Researcher: The target is a bacterial metal-binding protein.

Target sequence: MGSVEEYCQRALERGVDGAKVIDPRSVAIAEWVRLKCQFGCPGFGRSHCCPPHTPTPEVTQKVINSYQKAILLHRRITHGIKRREETKQFNEILVRLEMDIFLEGYYKAWSMTSGPCRLCKECDLNNLCKHGMEARPSMEACGVDVYKTARENGFPIQVVKTHEEEQNIFGLILVE

Starting minibinder sequence: MTTEEQVEEAKRIMKRTLDRMIRKNGLDYPDRALVRRILRYVLIKKGFDLSDEDEEDIIDFILN

The two are predicted to dock like this:
Amino acid sequence: MGSVEEYCQRALERGVDGAKVIDPRSVAIAEWVRLKCQFGCPGFGRSHCCPPHTPTPEVTQKVINSYQKAILLHRRITHGIKRREETKQFNEILVRLEMDIFLEGYYKAWSMTSGPCRLCKECDLNNLCKHGMEARPSMEACGVDVYKTARENGFPIQVVKTHEEEQNIFGLILVE
Amino acid sequence: MTTEEQVEEAKRIMKRTLDRMIRKNGLDYPDRALVRRILRYVLIKKGFDLSDEDEEDIIDFILN
């Protein structure tokens, strides 16, 4: 397989709205993102894919620093009832693309998705994740300031003015 | 496809994948965790449904 940029095209063909090779050092890590999860998210502590079970911002920074190329992906999703299903579809595209990248020789390929993990009805925190090959934490769960990262990498950021307007969600694949 | 055919196909794909990773990245020695990840992704992509025992046997074969 040729360049990492070819995976961006593959993602577009599979239904994301944007995909771009980025410098991993442009991914914005912020400690305050962890505070939002701890004090604002009912899922905190209840999933392998939620803090405190996810990497701290410090660890995330070290992980990202060990890569030379990443892919930032985005999709516009419908506000409202379909939001959960559309987000699930996006996350499936990311994870399947990660599998392709990994199997094509990028042995460190690893993705961060959007939103909480929804693979199980109730997460079994007493054991290793039984879906550990498919379950991935979100960018925010790992301490990423998603909108700053997207803005600095040239993704369109639109202000939602009505409940009918689309929402942008983002995911990241660390490639090599 | 029989279980035996799935096992042999998985082994073939895994050997090719691991060889590609070694050549591309200069890996010295694959560990069990890497090999298990390769296997699980191959099984997911192919739609193969193998027992835990078959999976461990495949991993042992590849690491030998």
């Amino acid at each position: 397989m040729g360049s990492v940029e070819e995976y961006c095209q593959r993602a577009l063909e599979r239904g994301v709205d944007g995909a771009k090779v980025i410098d991993p050092r442009s991914v914005a890590i912020a400690e305050w993102v962890r505070l939002k999860c701890q004090f604002g998210c009912p899922g905190f502590g209840r999933s392998h894919c939620c803090p405190p079970h996810t990497p701290t911002p410090e660890v995330t920074q070290k992980v990202i620093n060990s890569y030379q190329k990443a892919i930032l992906l985005h999709r516009r999703i419908t506000h409202g009832i379909k939001r959960r299903e559309e987000t699930k579809q996006f996350n499936e595209i990311l994870v399947r693309l990660e599998m392709d990248i990994f199997l094509e020789g990028y042995y460190k390929a690893w993705s961060m998705t959007s939103g909480p993990c929804r693979l199980c009805k109730e997460c079994d925190l007493n054991n290793l994740c039984k879906h550990g090959m498919e379950a991935r934490p979100s960018m925010e769960a790992c301490g990423v300031d998603v909108y700053k990262t997207a803005r600095e990498n040239g993704f369109p950021i639109q202000v939602v003015k009505t409940h009918e307007e689309e929402q942008n969600i983002f995911g990241l694949i660390l490639v090599e | 496809m029989t279980t035996e055919e799935q096992v042999e196909e998985a082994k073939r794909i895994m050997k090719r994948t691991l060889d590609r990773m070694i050549r591309k990245n200069g890996l010295d020695y694959p560990d069990r965790a890497l090999v298990r990840r390769i296997l699980r992704y191959v099984l997911i992509k192919k739609g193969f449904d193998l027992s835990d025992e078959d999976e461990e046997d495949i991993i042992d074969f590849i690491l030998n």

Modeller: All the structures and outcomes here are computed predictions, and none has been checked by experiment.

Researcher: So if I introduce R20N into the binder, does binding go down?

Modeller: No, predicted binding holds steady. R20, in the first helix, hydrogen-bonds to the backbone of target L103 and lies against E104 and G105. Asparagine makes no lasting contact, and binder K24 loses its salt bridge to target E176. These interactions seem dispensable, but with no gain, the starting design remains the parent sequence.

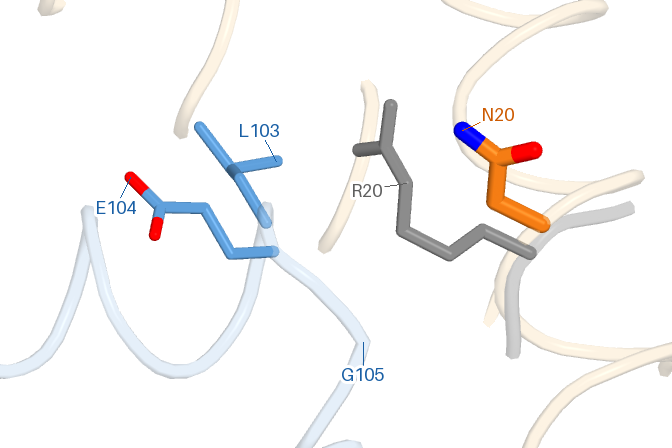
R20N beside target L103, E104 and G105, with the old side chain in gray, the new one in orange and target residues in blue. Only one of the repeated predictions is pictured each time, with dashes for its possible hydrogen bonds; the text follows the consensus of the predictions, so the two can differ.

Researcher: What does I38Y+I44A do to affinity?

Modeller: It greatly reduces predicted affinity, so neither substitution stays. In the second helix, tyrosine 38 keeps isoleucine's contact with target F102 and adds L103. Alanine 44 only grazes target M99, whereas isoleucine rests on M99 and E134. The salt bridge from binder K24 also goes. Excess bulk at 38 or lost packing at 44 could be responsible.

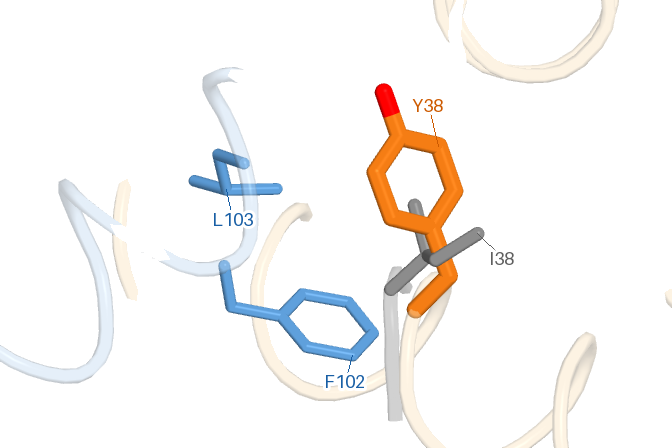
I38Y beside target F102 and L103.

Researcher: Is K24R+K45L a help, a hindrance, or neither for binding?

Modeller: A predicted help, and it becomes the parent sequence. Arginine 24 trades lysine's salt bridge with target E176 for a hydrogen bond to Y106 and contact with M1. Position 45 gives up target D100 and L103 to settle against R96 and M99, with a backbone hydrogen bond to R96. Binder T17 gains a hydrogen bond to the target L103 backbone, and binder R20 a salt bridge to target E104. Leucine plausibly suits the nonpolar M99, though either substitution could supply the gain.

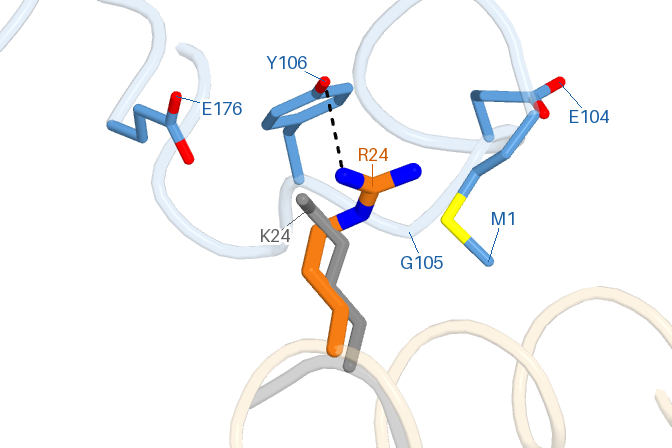
K24R among target M1, E104, G105, Y106 and E176.

Researcher: Classify the effect of R24N+R37H+I44W on affinity: enhancing, neutral, or detrimental?

Modeller: Severely detrimental in the prediction, so the parent sequence stands. There, R24 hydrogen-bonds to target Y106, R37 forms a salt bridge with target E98, and I44 lies on target M99 and E134. The new design cannot be placed reliably on the target, so its contacts cannot tell us whether the shortened side chains or the bulky tryptophan matter more.

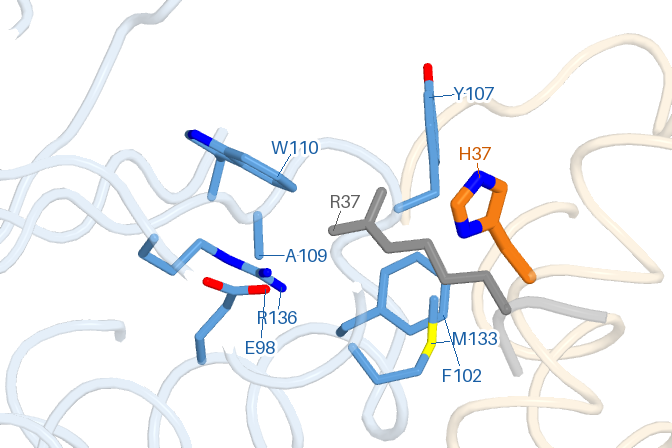
R37H with target residues including E98, F102, A109, M133 and R136.

Researcher: If I introduce R40K+L45V, does binding go down?

Modeller: No, it is predicted to stay about level, and the parent sequence is unchanged. Lysine 40 touches target M133 just as arginine does. Valine 45 keeps target M99 and exchanges R96 for L103, which suggests that a smaller aliphatic side chain can serve there.

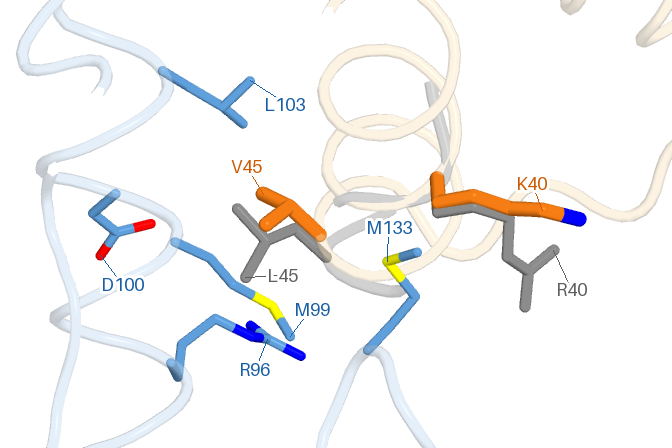
L45V and R40K with target R96, M99, D100, L103 and M133.

Researcher: What does N25E+I38A+V42Y do to affinity?

Modeller: It raises predicted affinity, and all three carry forward. Glutamate 25 loses asparagine's hydrogen bond to the target G105 backbone but lies along Y106 as well as Y107, despite the nearby negative charge of E176. Alanine 38 still reaches target F102, while tyrosine 42 has less contact with target L103 than valine. Binder R24 gains a hydrogen bond to the target E104 backbone, and binder L27 regains target Y107. A smaller residue at 38 may let the helices seat better, but this design doesn't isolate it.

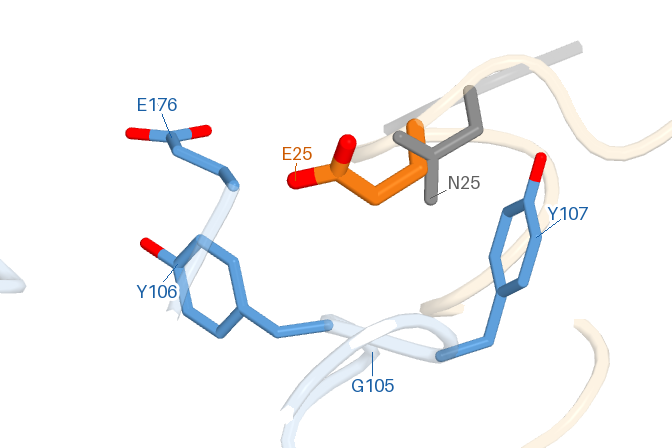
N25E near target G105, Y106, Y107 and E176.

Researcher: What is your verdict on E25N+R40Y: a help, a hindrance, or neither?

Modeller: A hindrance to predicted binding, so it is dropped. Asparagine 25 recovers its bond to the target G105 backbone but leaves Y106. Tyrosine 40 keeps target M133 and adds a hydrogen bond to E134. Meanwhile, binder A38 loses target F102, and binder R20 loses its salt bridge. Those losses may outweigh the added hydrogen bonds.

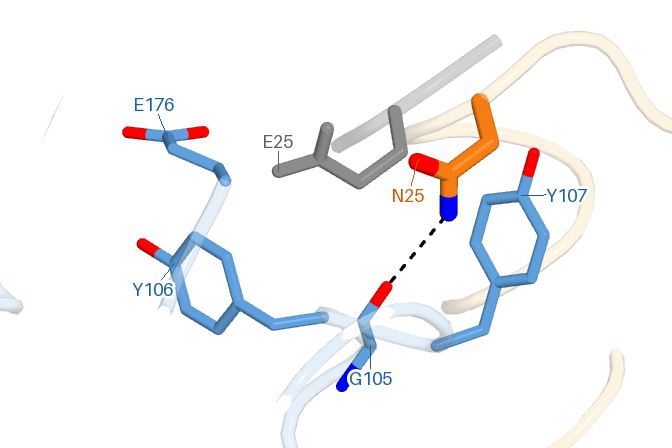
E25N near target G105, Y106, Y107 and E176.

Researcher: Would you classify L27W as enhancing, neutral, or detrimental?

Modeller: Detrimental to modelled affinity, so leucine stays. Either residue in this binder loop leans on target Y107, and tryptophan finds no additional partner. Binder E25 also comes away from target Y106, so the larger ring may disturb its neighbors' fit.

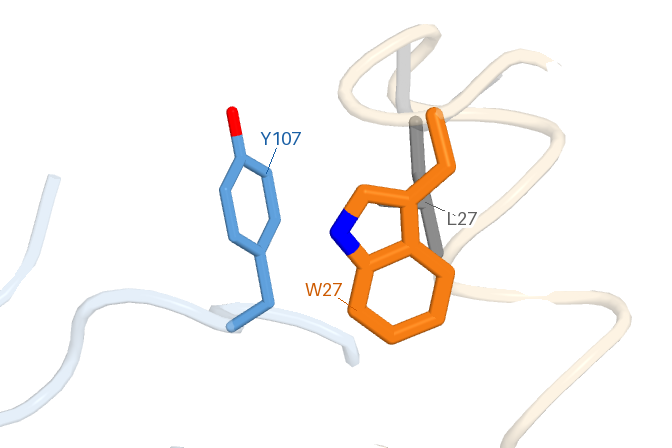
L27W beside target Y107.

Researcher: So if I introduce L34M+L45Y, does binding go down?

Modeller: Yes, predicted binding drops sharply, and both leucines stay. In the parent sequence, L34 sits against target F102 and L45 against target R96 and M99. No dependable bound arrangement emerges for this design, so a poor fit of either replacement is only a guess.

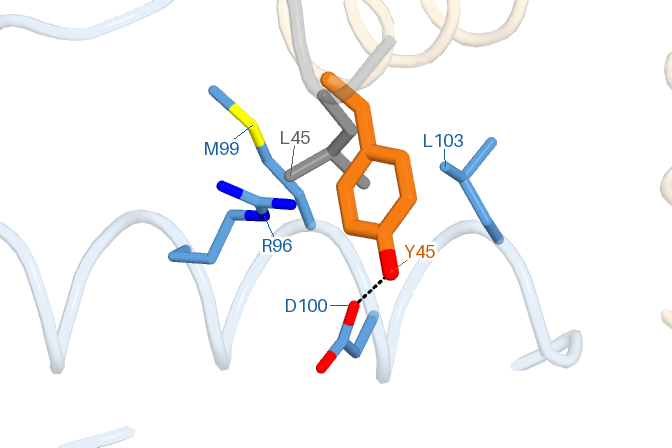
L45Y with target R96, M99, D100 and L103.

Researcher: What does L34T+A38V do to affinity?

Modeller: It reduces computed affinity a great deal and is set aside. Threonine 34, shorter and more polar than leucine, loses its hold on target F102. Valine 38 keeps that target ring and adds L103. Uncovering F102 may be costly, though added bulk at binder position 38 could also contribute.

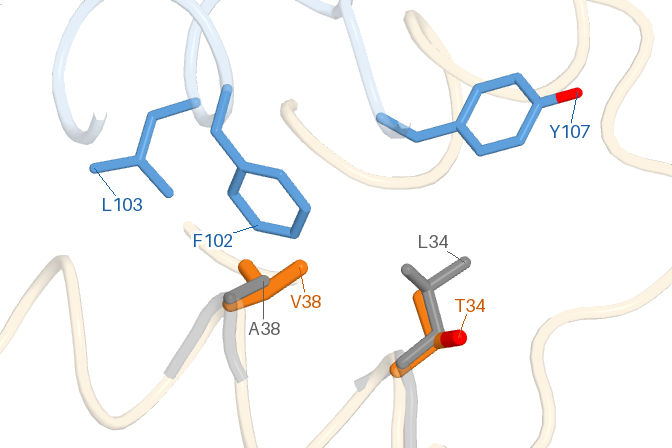
A38V and L34T with target F102, L103 and Y107.

Researcher: Is A38V+Y42H+L45N a help, a hindrance, or neither?

Modeller: A major predicted hindrance, so the parent sequence remains. Valine 38 stays on target F102, and histidine 42 meets target L103 more fully than tyrosine does. Asparagine 45, however, loses target R96 and only brushes M99. A polar amide probably replaces leucine's packing poorly, but the other substitutions may share the blame.

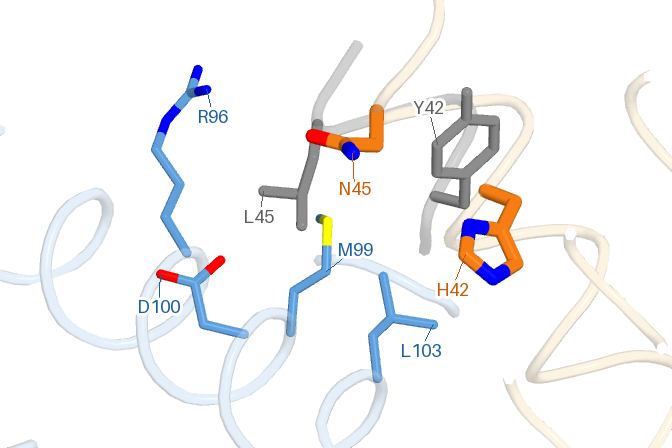
L45N and Y42H with target R96, M99, D100 and L103.

Researcher: Classify T17S+R20A for me: enhancing, neutral, or detrimental?

Modeller: Enhancing for predicted affinity, making this the parent sequence. Serine 17 keeps threonine's contact with target L103 and adds a hydrogen bond to its backbone. Alanine 20 gives up the salt bridge to target E104 and just skims E104 and G105. Smaller side chains may let the first helix fit more comfortably here, though their separate effects are unknown.

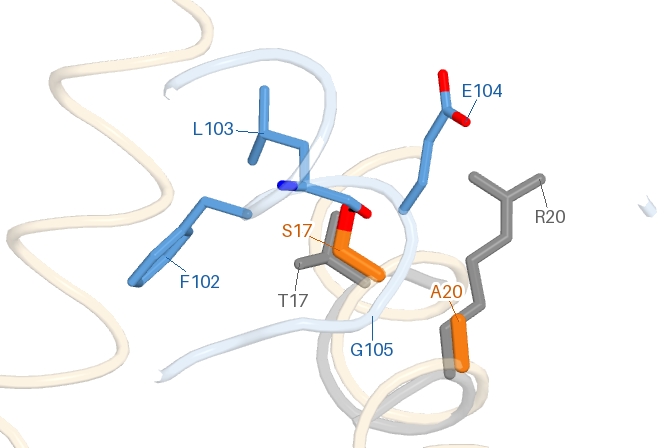
R20A and T17S with target F102, L103, E104 and G105.

Researcher: If I introduce I22K, does binding go down?

Modeller: No, predicted binding goes up, and K22 joins the parent sequence. Neither residue at this first-helix position makes sustained contact with the target. Binder R24 gains contact with target G105, but the contacts don't really explain the improvement.

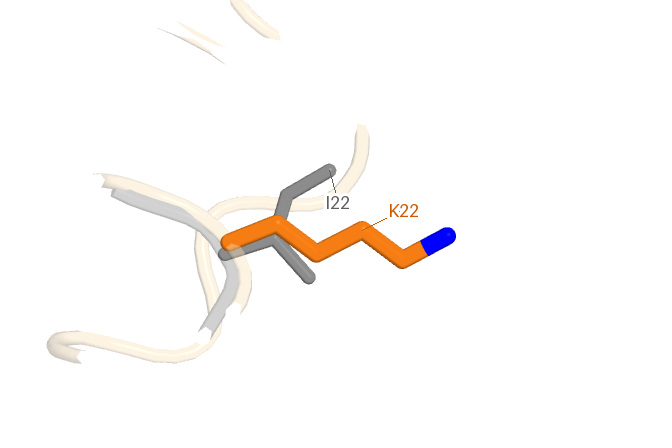
I22K, with no target residue close enough to be drawn.

Researcher: What does M14W+R24H+R37W do to affinity?

Modeller: It cuts predicted affinity steeply, and none is kept. Position 14 loses its faint contact with target L103. Histidine 24 still touches target Y106 but lacks arginine's hydrogen bonds to Y106 and the E104 backbone. Tryptophan 37 keeps target M133 but leaves F102 for W110. Losing either those bonds or that aromatic contact could matter.

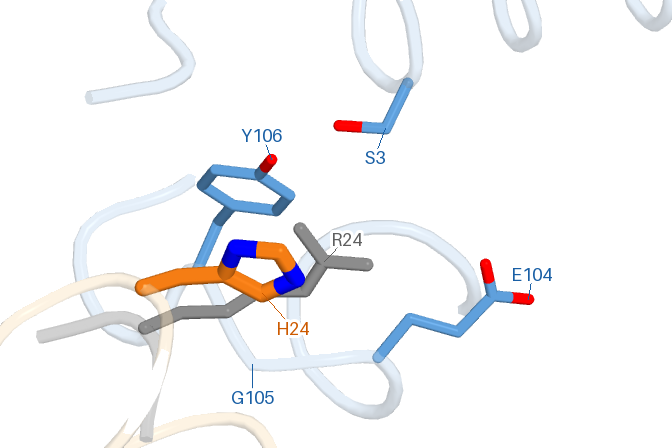
R24H with target S3, E104, G105 and Y106.

Researcher: And your verdict on R24A+R37M: a help, a hindrance, or neither?

Modeller: A large hindrance to predicted binding, so both arginines stay. Alanine 24 remains against target G105 and Y106, without the hydrogen bonds. Methionine 37 preserves contact with target F102 and M133 and removes a like charge near R136, while binder R40 loses target M133. I suspect the lost R24 bonds, but these designs always remove the two arginines together.

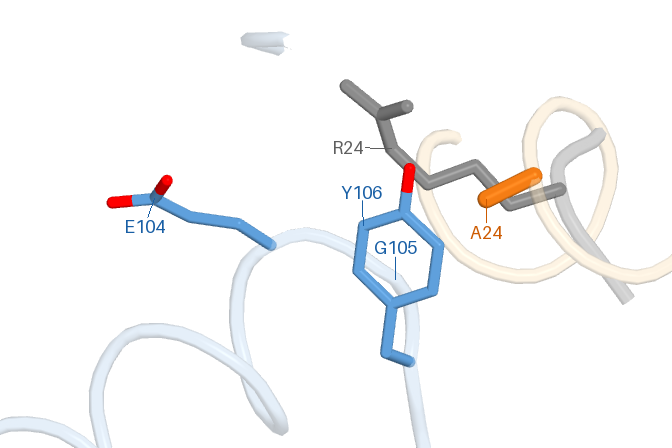
R24A with target E104, G105 and Y106.

Researcher: Is A38L enhancing, neutral, or detrimental?

Modeller: Detrimental to expected affinity, so alanine is retained. Leucine adds target L103 to alanine's contact with F102, and binder Y42 also settles on L103, yet binder E25 loses target Y106. This lone substitution suggests that bulk at 38 upsets the fit elsewhere, consistent with the designs containing tyrosine or valine there.

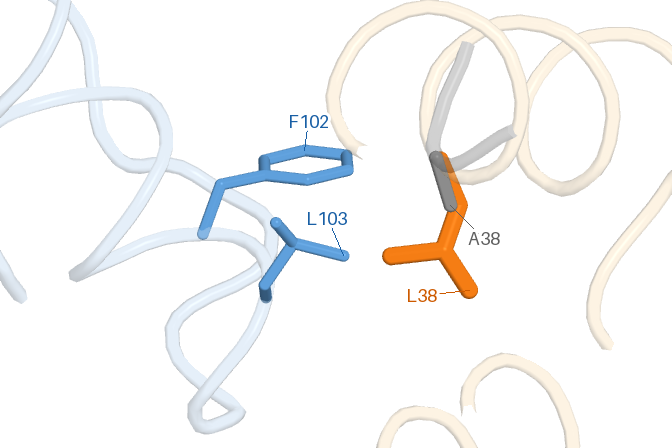
A38L beside target F102 and L103.

Researcher: So if I introduce M21I+L34P, does binding go down?

Modeller: Yes, predicted binding falls a long way, and the pair is discarded. Isoleucine 21 keeps target G105 and Y107 but loses methionine's reach to F102. Proline 34 leaves target Y107 and hardly meets F102, and binder R24 and E25 lose contacts too. Both substitutions withdraw packing from F102, and proline may also distort the second helix.

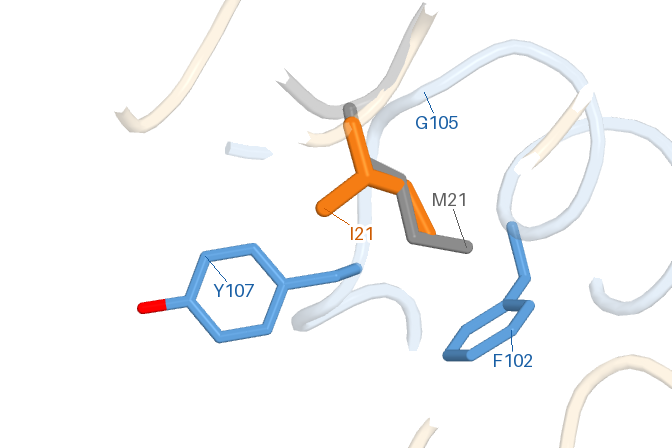
M21I with target F102, G105 and Y107.

Researcher: Which design comes out best overall?

Modeller: The one carrying T17S+R20A+I22K+K24R+N25E+I38A+V42Y+K45L. It is predicted to bind far better than the starting design, with a confidently modelled interface.

Final sequence: MTTEEQVEEAKRIMKRSLDAMKRREGLDYPDRALVRRALRYYLILKGFDLSDEDEEDIIDFILN

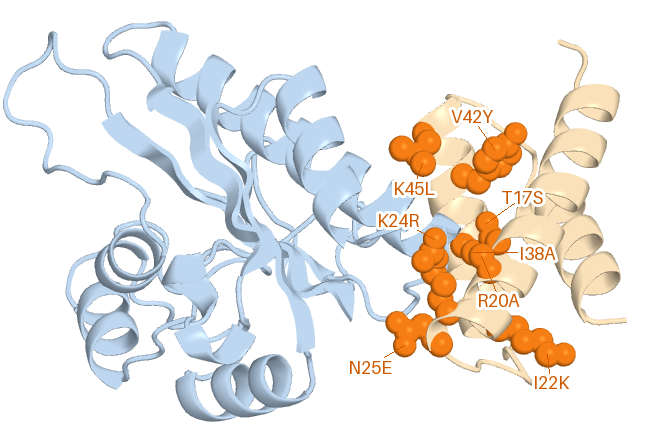
The whole final complex, with the target in pale blue, the binder in pale orange and side chains that differ from the start as orange spheres.

Researcher: What does this target want from a binder?

Modeller: The predictions favor nonpolar cover over target M99, F102, L103, Y107 and M133, supplied by binder M21, L27, L34, A38, Y41, I44 and L45. Binder Y41 also hydrogen-bonds to target E98 and R136, though no design tests its replacement. Around this patch, they favor binder R24 bonding to target E104 and Y106, binder E25 along target Y106 and Y107, and binder R37 across target F102 and M133.

In the binder, they also prefer small residues at 17, 20 and 38, lysine at 22, and leucine or valine at 45. Single substitutions argue against tryptophan at 27 and leucine at 38. Combined ones argue, less specifically, against replacing R24 and R37, disturbing M21, L34 or I44, or putting asparagine or tyrosine at 45.